The target is an MmcQ/YjbR family DNA-binding protein from Caulobacter.

Target sequence: MTPEAFRKLVLSFPRAREREVLGTREYRVRDRAFATWGWPQDGWITVKVPASEQEAFIRRYAACQSIPGRPGVMRLYLADVEENDIRPVVDAAWKLAVALD

Starting nanobody, numbered sequentially along the chain: QVQLQESGGGLVQAGGSLRLSCAASGNLSGDQNTGWYRQAPGKEREFVAGIHVRRTSKYADSVKGRFTISRDNAKNTVYLQMNSLKPEDTAVYYCAVRWRWDALDWSPDTYWGQGTQVTVSS

A model of the two together, with the target as the first chain:
Amino acid sequence: MTPEAFRKLVLSFPRAREREVLGTREYRVRDRAFATWGWPQDGWITVKVPASEQEAFIRRYAACQSIPGRPGVMRLYLADVEENDIRPVVDAAWKLAVALD
Amino acid sequence: QVQLQESGGGLVQAGGSLRLSCAASGNLSGDQNTGWYRQAPGKEREFVAGIHVRRTSKYADSVKGRFTISRDNAKNTVYLQMNSLKPEDTAVYYCAVRWRWDALDWSPDTYWGQGTQVTVSS
Repeated sequence: MTPEAFRKLVLSFPRAREREVLGTREYRVRDRAFATWGWPQDGWITVKVPASEQEAFIRRYAACQSIPGRPGVMRLYLADVEENDIRPVVDAAWKLAVALD
Repeated sequence: QVQLQESGGGLVQAGGSLRLSCAASGNLSGDQNTGWYRQAPGKEREFVAGIHVRRTSKYADSVKGRFTISRDNAKNTVYLQMNSLKPEDTAVYYCAVRWRWDALDWSPDTYWGQGTQVTVSS
């Protein structure tokens, strides 16, 4: 999917906001980022899901890759994913960020 | 703790060039993004250029083709080569570093230098 389609998808979640940081985009609710675009370079996204759910996403979606030393964080090359595949991952990330803890 | 020192600012004629340097007192190795922002009087701070330690550089549209960011890991220094300068480039330029390149840790913060003045006269 395109960067513009990803941006629209993420910002469709309640209270989601975008912030620019060093040429990347962070998607936040309150002070919690749940997704990024442009880390480590253009075309890549990262998402943070509950660590207990990460393995299930990796098994289900071949595009999801773990990042060593970062529990619950997955990276994906955006050109290799479709909206219907990424929407469940973004939903899990948004739910984690809105949790009050 | 890392401290950032900018240098290389000054007064230059339109069409001229300047090279800004940002030296870190700590180690910039690892997964870090480093870059430059600028703030003109009465305006918000804006992104200029950024570089990932092992990846590509990025530029604001207003500076593409005129500015080049680079990194010297041996000197722990990031450079901004500014060519074809315009009066609109007049601003205080700030070096910025984000120690963790992934905001999803919810603890990473951005470190800022003190800024260096660039003035481009017509």

Every structure and change in binding described here is computed, not measured.

Round 1 makes the swaps H52Y+R55Y+D105E. In the binder's CDR2, H52 rests against target W39 and P40, and R55 against target P40 and Q41. In CDR3, D105 grazes target K48 and R70. The thing to know about this set is that it leaves the predicted interaction about the same. Y52 turns to target L22 and hydrogen-bonds to its backbone, Y55 keeps only target P40, and E105 finds no steady partner. Gains and losses seem to cancel, and the starting design remains the baseline.

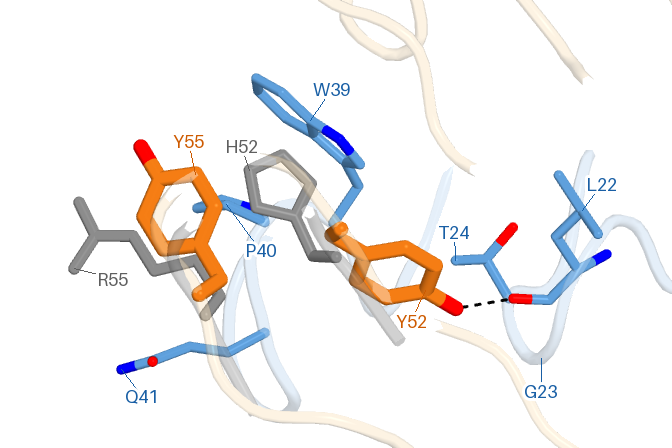
H52Y+R55Y near target L22, W39 and P40, with old side chains gray, new ones orange and target residues blue. The close-ups each come from a single predicted structure, whose polar contacts are dashed; the description keeps to bonds found in a majority of the models.

Round 2 tries R54N+R100F+D105L. Binder R54 has no steady contact, R100 skims target R70, and D105 grazes target K48 and R70. In the model, these swaps render the binder far stickier, and all three enter the baseline.

The pose shifts. F100 lies against target W39, T46, I67, R70 and V73, the L105 backbone hydrogen-bonds to target K48, and N54 stays peripheral. Binder W101 leaves target W39 for the patch first occupied by binder L104, formed by target A33 to T36, T46 to K48, and V73. Binder D31 picks up target W39, while binder D102 loses its salt bridge to target R70. Replacing a positive charge near that arginine with a ring that covers nonpolar surface plausibly helps, though no swap is tested alone.

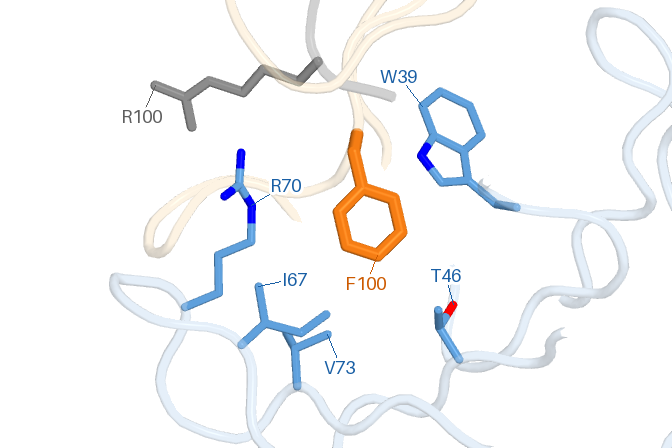
R100F among target W39, T46, I67, R70 and V73.

Round 3 tries D31W+T34F+W99F. Binder D31 touches and hydrogen-bonds to target W39, while T34 and W99 only brush target L22 and W39, respectively. If tested, this variant is expected to come out far behind the baseline. W31 meets target W39 and P40 without the hydrogen bond, neither phenylalanine gains a hold, and binder R98 loses target W39. Added bulk seems a poor substitute for a polar partner.

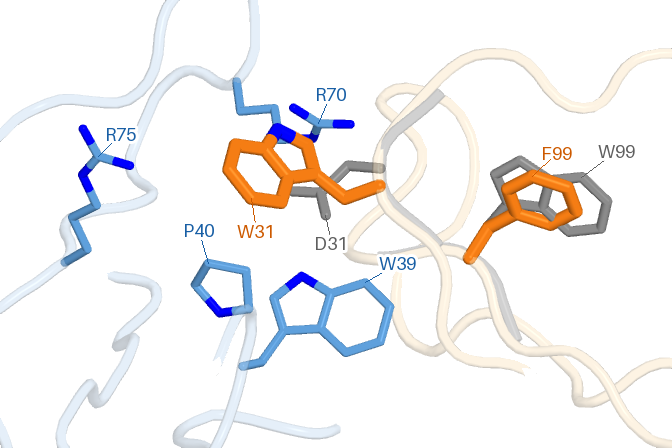
D31W+W99F near target W39, P40 and R70.

Round 4 brings D31F+H52Y+L105N. Binder D31 bonds to target W39, H52 leans on target P40, and the L105 backbone bonds to target K48. What happens to predicted binding is that it drops sharply. No reliable pose emerges, so the new contacts are unknown. Phenylalanine cannot reproduce the aspartate's hydrogen bond, which may contribute.

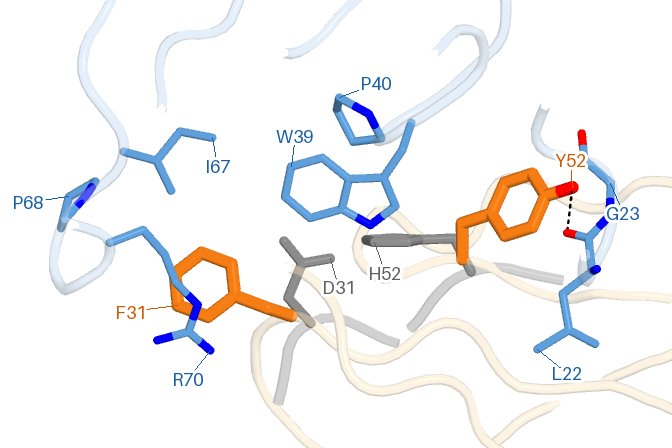
H52Y+D31F near target L22, W39, P40 and R70.

Round 5 tests D31L+G35L+W101D. Binder D31 holds target W39, G35 grazes target L22, and W101 covers the strand patch around target F34 and V47. According to the structural model, these swaps greatly decrease binding. The binder cannot be placed with confidence. Burying a charged aspartate where a broad indole ring sat would probably be costly, although the leucines may share the blame.

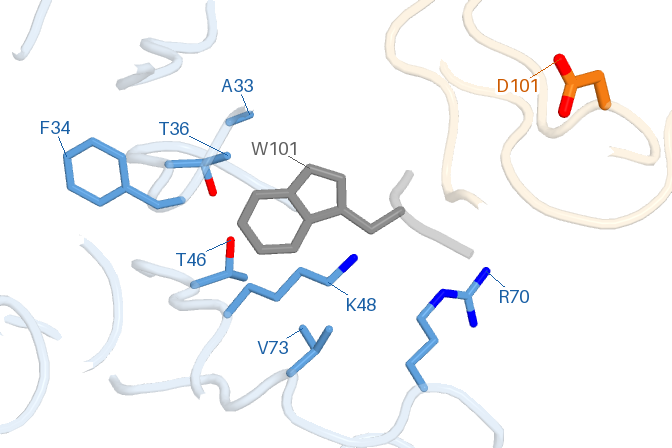
W101D laid onto the baseline pose, near target A33, F34, T46 and K48.

Round 6 makes W101L+A103P+W106T. Binder W101 fills the strand patch, A103 skims target K48 and P71, and W106 lies against target R32, K48, L96 and A97. The thing to know here is that the predicted interaction weakens greatly. L101 keeps target A33, F34, V47 and K48 but misses the rest of the patch, P103 stays marginal, and T106 has no steady contact. Binder Y37 and F47 also lose target E20. Shrinking both tryptophans at once probably leaves too much surface uncovered.

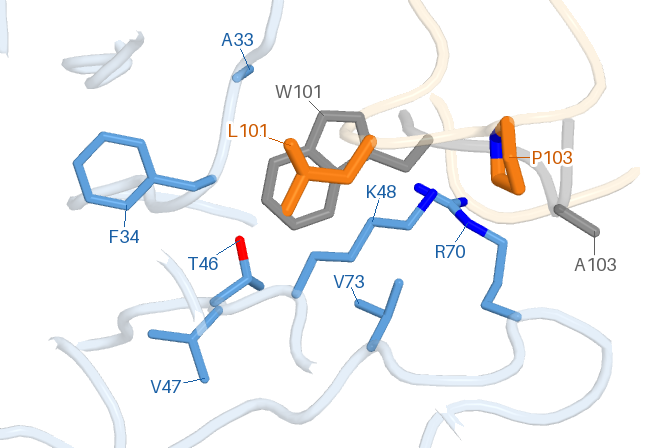
W101L+A103P near target A33, F34, V47 and K48.

Round 7 tries R98G+F100S+W101K. Binder R98 forms a salt bridge with target E26 and touches target V21 and W39, F100 sits by target W39 and R70, and W101 occupies the strand patch. The swaps render the modelled binder far less sticky. No dependable pose is found, but stripping a salt bridge and two rings from CDR3 likely removes much of its grip.

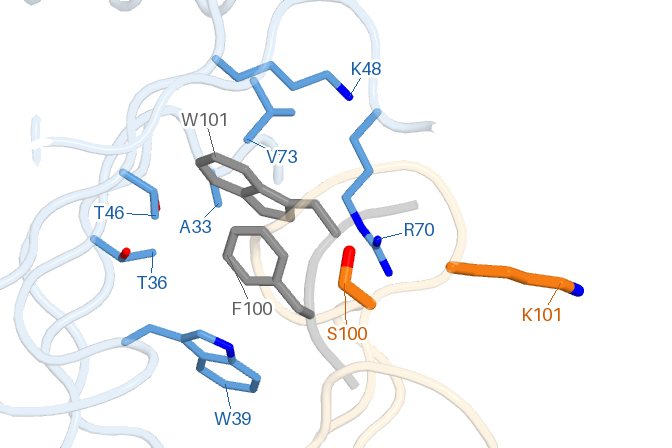
W101K+F100S laid onto the baseline pose, near target W39, T46, K48 and R70.

Round 8 introduces H52F+A96D+F100K. Binder H52 touches target P40, A96 grazes target L22, and F100 spans target W39, T46, I67, R70 and V73. If tested, the variant is predicted to finish far behind the baseline. In a shifted pose, F52 meets target L22, T24 and W39, D96 remains marginal, and K100 only brushes target R70. Lysine thus behaves like the original arginine, suggesting that positive charge suits this spot poorly.

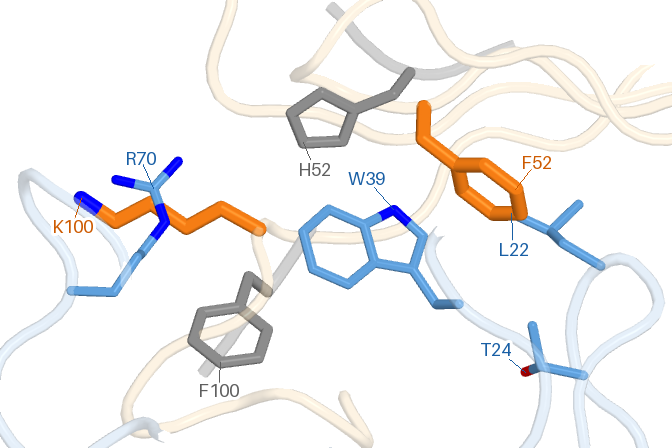
F100K+H52F near target L22, W39 and R70, with the old binder laid onto the new pose.

Round 9 tests N33F+G35L+A103Y. Binder N33 contacts target L22 and W39, G35 skims target L22, and A103 skims target K48 and P71. What happens to computed binding is that it falls steeply. There is no trustworthy pose to explain why. All three side chains grow, so crowding is one possibility.

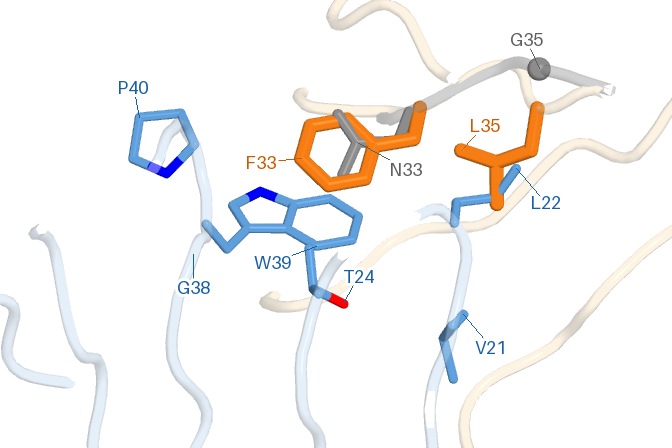
N33F+G35L laid onto the baseline pose, near target L22, T24 and W39.

Round 10 tries H52L+W101R+W106T. Binder H52 touches target P40, W101 covers the strand patch, and W106 reaches the target helix at L96 and A97. According to the model, binding decreases greatly. The pose shifts, L52 meets target T24, and neither R101 nor T106 holds a steady contact. Binder L104 returns to target A33 and F34. Arginine is probably ill suited to a largely nonpolar patch bordered by target K48 and R70.

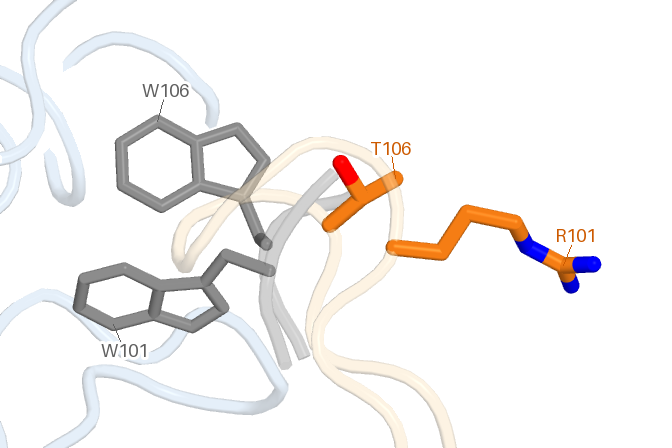
W101R+W106T, with the old binder laid onto the new pose and no target residue close enough to draw.

Round 11 makes H52L+R98I+W106E. Binder H52 rests on target P40, R98 pairs with target E26, and W106 lies between target R32 and the helix. The thing to know about this trio is that it greatly weakens the predicted interaction. L52 only grazes target L22, and I98 touches target V21 and L22 without the charge pair. E106 forms a salt bridge with target R32, but this apparently cannot offset the losses, which include binder Y37's hydrogen bond to target E20.

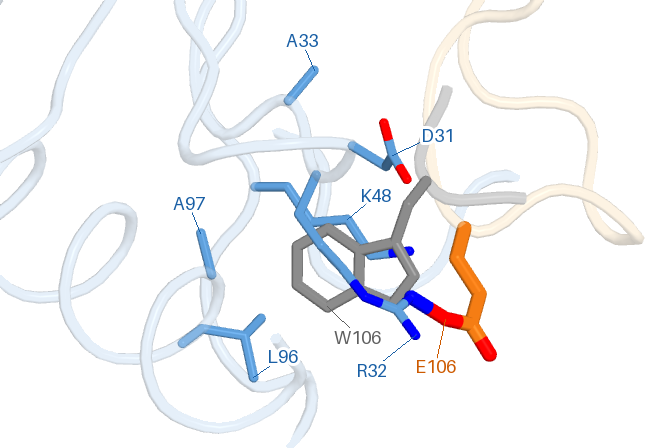
W106E near target R32, K48, L96 and A97.

Round 12 brings T34S+G35N+R98M. Binder T34 and G35 lightly touch target L22, while R98 bridges to target E26. By prediction, the swaps leave the binder much less sticky. The pose is too uncertain to show contacts. Methionine is long like arginine but uncharged, so losing the salt bridge is a plausible cause.

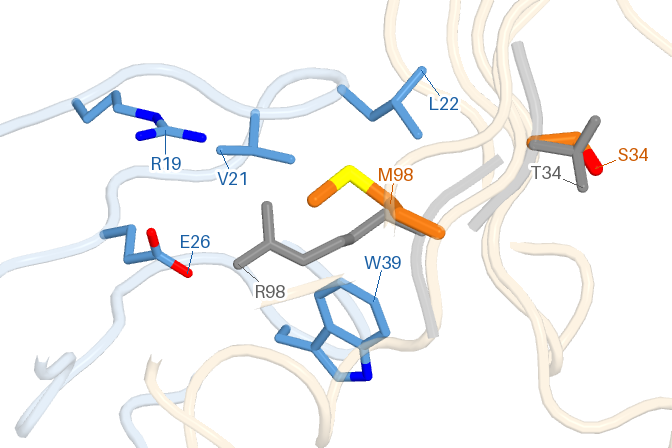
R98M+T34S laid onto the baseline pose, near target V21, L22, E26 and W39.

Round 13 tests Q32I+V97I+R98Y. Binder Q32 skims target W39, V97 skims target L22, and R98 engages target V21, W39 and E26. Put to the test, this variant would be expected to trail the baseline by far. Both isoleucines stay marginal. Y98 keeps all three partners, but with a neutral hydrogen bond to target E26, and binder F100 loses target R70. The arginine's charge may matter beyond its packing.

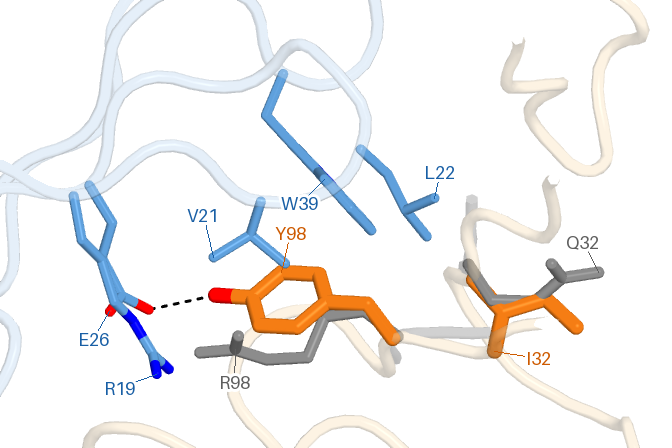
R98Y+Q32I near target V21, E26 and W39.

Round 14 tries A96L+R98W+A103R. Binder A96 grazes target L22, R98 pairs with target E26, and A103 grazes target K48 and P71. What happens to modelled binding is that it goes down a long way. The new leucine settles on target L22, W98 spreads over target V21, T24, T36 and W39, and R103 stays peripheral. The added packing seemingly cannot repay the lost bridge to target E26 and the rearranged CDR1 contacts.

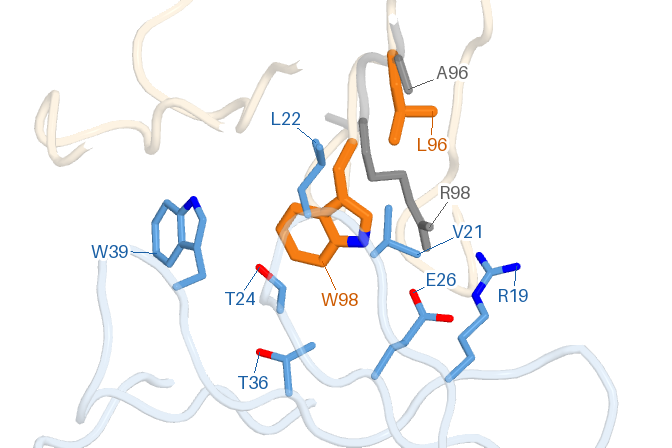
R98W+A96L near target V21, L22, E26 and W39.

Round 15 introduces H52K+V97M+S107E. Binder H52 touches target P40, V97 brushes target L22, and S107 hydrogen-bonds to target R28. According to the structural model, the set decreases binding greatly. K52 gains a salt bridge to target D42 and bonds to the target backbone at G23 and G38, M97 stays marginal, and E107 has no steady partner. Binder D31 and Y37 lose their side-chain hydrogen bonds to target W39 and E20, so the new bonds may come at the expense of better ones.

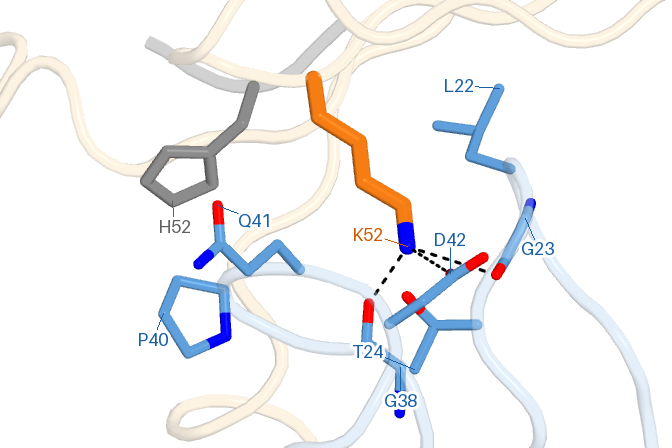
H52K near target G23, G38, P40 and D42.

Round 16 makes N33D+W101M+L105F. Binder N33 contacts target L22 and W39, W101 fills the strand patch, and the L105 backbone bonds to target K48. The thing to know is that the computed interaction becomes far weaker. D33 hydrogen-bonds to target W39, but binder D31 and R98 lose that residue. M101 reaches only target A33, F34, T46 and K48, and F105 merely skims that lysine. Methionine, like leucine, may be too small for the patch.

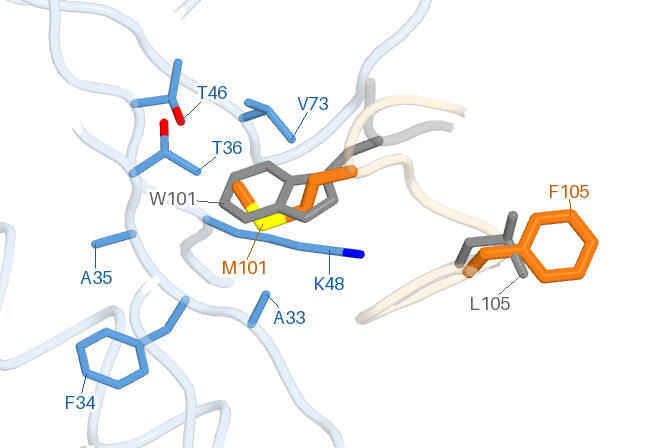
W101M+L105F near target A33, F34, T46 and K48.

Round 17 tries N33M+S57T+W106M. Binder N33 touches target L22 and W39, S57 has no steady contact, and W106 lies against target R32, K48, L96 and A97, with a backbone bond to target A33. In the model, these swaps render the binder stickier, and all three join the baseline.

M33 keeps both neighbours, T57 makes no steady contact, and M106 only brushes target D31 and R32. Binder L105 takes over the backbone bond to target A33 and rests on target K48, L96 and L100. Methionine may suit the nonpolar surroundings of position 33, and L105 may compensate for the missing tryptophan, but the contributions cannot be separated.

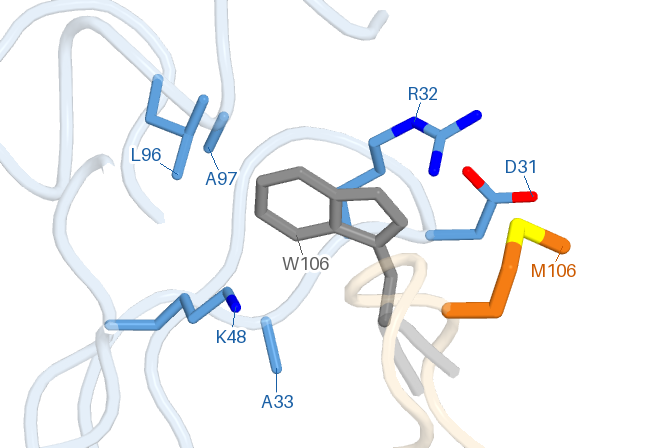
W106M near target D31, R32, A33 and L96.

The best design overall carries N33M+R54N+S57T+R100F+D105L+W106M, from rounds 2 and 17. It has a confidently modelled interface and is predicted to bind far better than the start.

Final sequence: QVQLQESGGGLVQAGGSLRLSCAASGNLSGDQMTGWYRQAPGKEREFVAGIHVNRTTKYADSVKGRFTISRDNAKNTVYLQMNSLKPEDTAVYYCAVRWFWDALLMSPDTYWGQGTQVTVSS

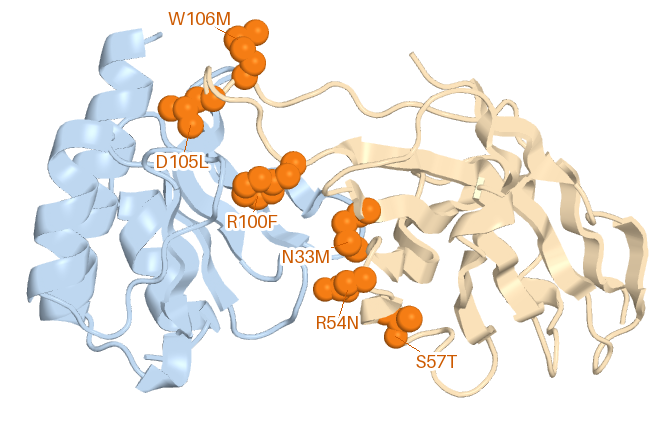
The final complex, with the target pale blue, the binder pale orange and side chains that differ from the start as orange spheres.

Because the swaps come in groups, preferences at single positions are inferences. The predictions favor a CDR3 with arginine at 98 to pair with target E26, phenylalanine at 100 against target W39, T46 and R70, and tryptophan at 101 across the strand patch. Leucine at 105 can cover the target helix, in which case position 106 needs no ring. Around this core, they favor aspartate at 31 to hydrogen-bond to target W39, methionine at 33 against target L22 and W39, and histidine at 52 beside target P40. Binder Y37 and F47 hold target E20 and L22, and binder K58 pairs with target D42, though none of these is varied.

The predictions disfavor removing the charge at binder position 98, placing charged or smaller side chains at 100 and 101, making 31 hydrophobic, and enlarging G35. They also warn against gaining a salt bridge or extra packing at the cost of established bonds to target E20, E26 and W39.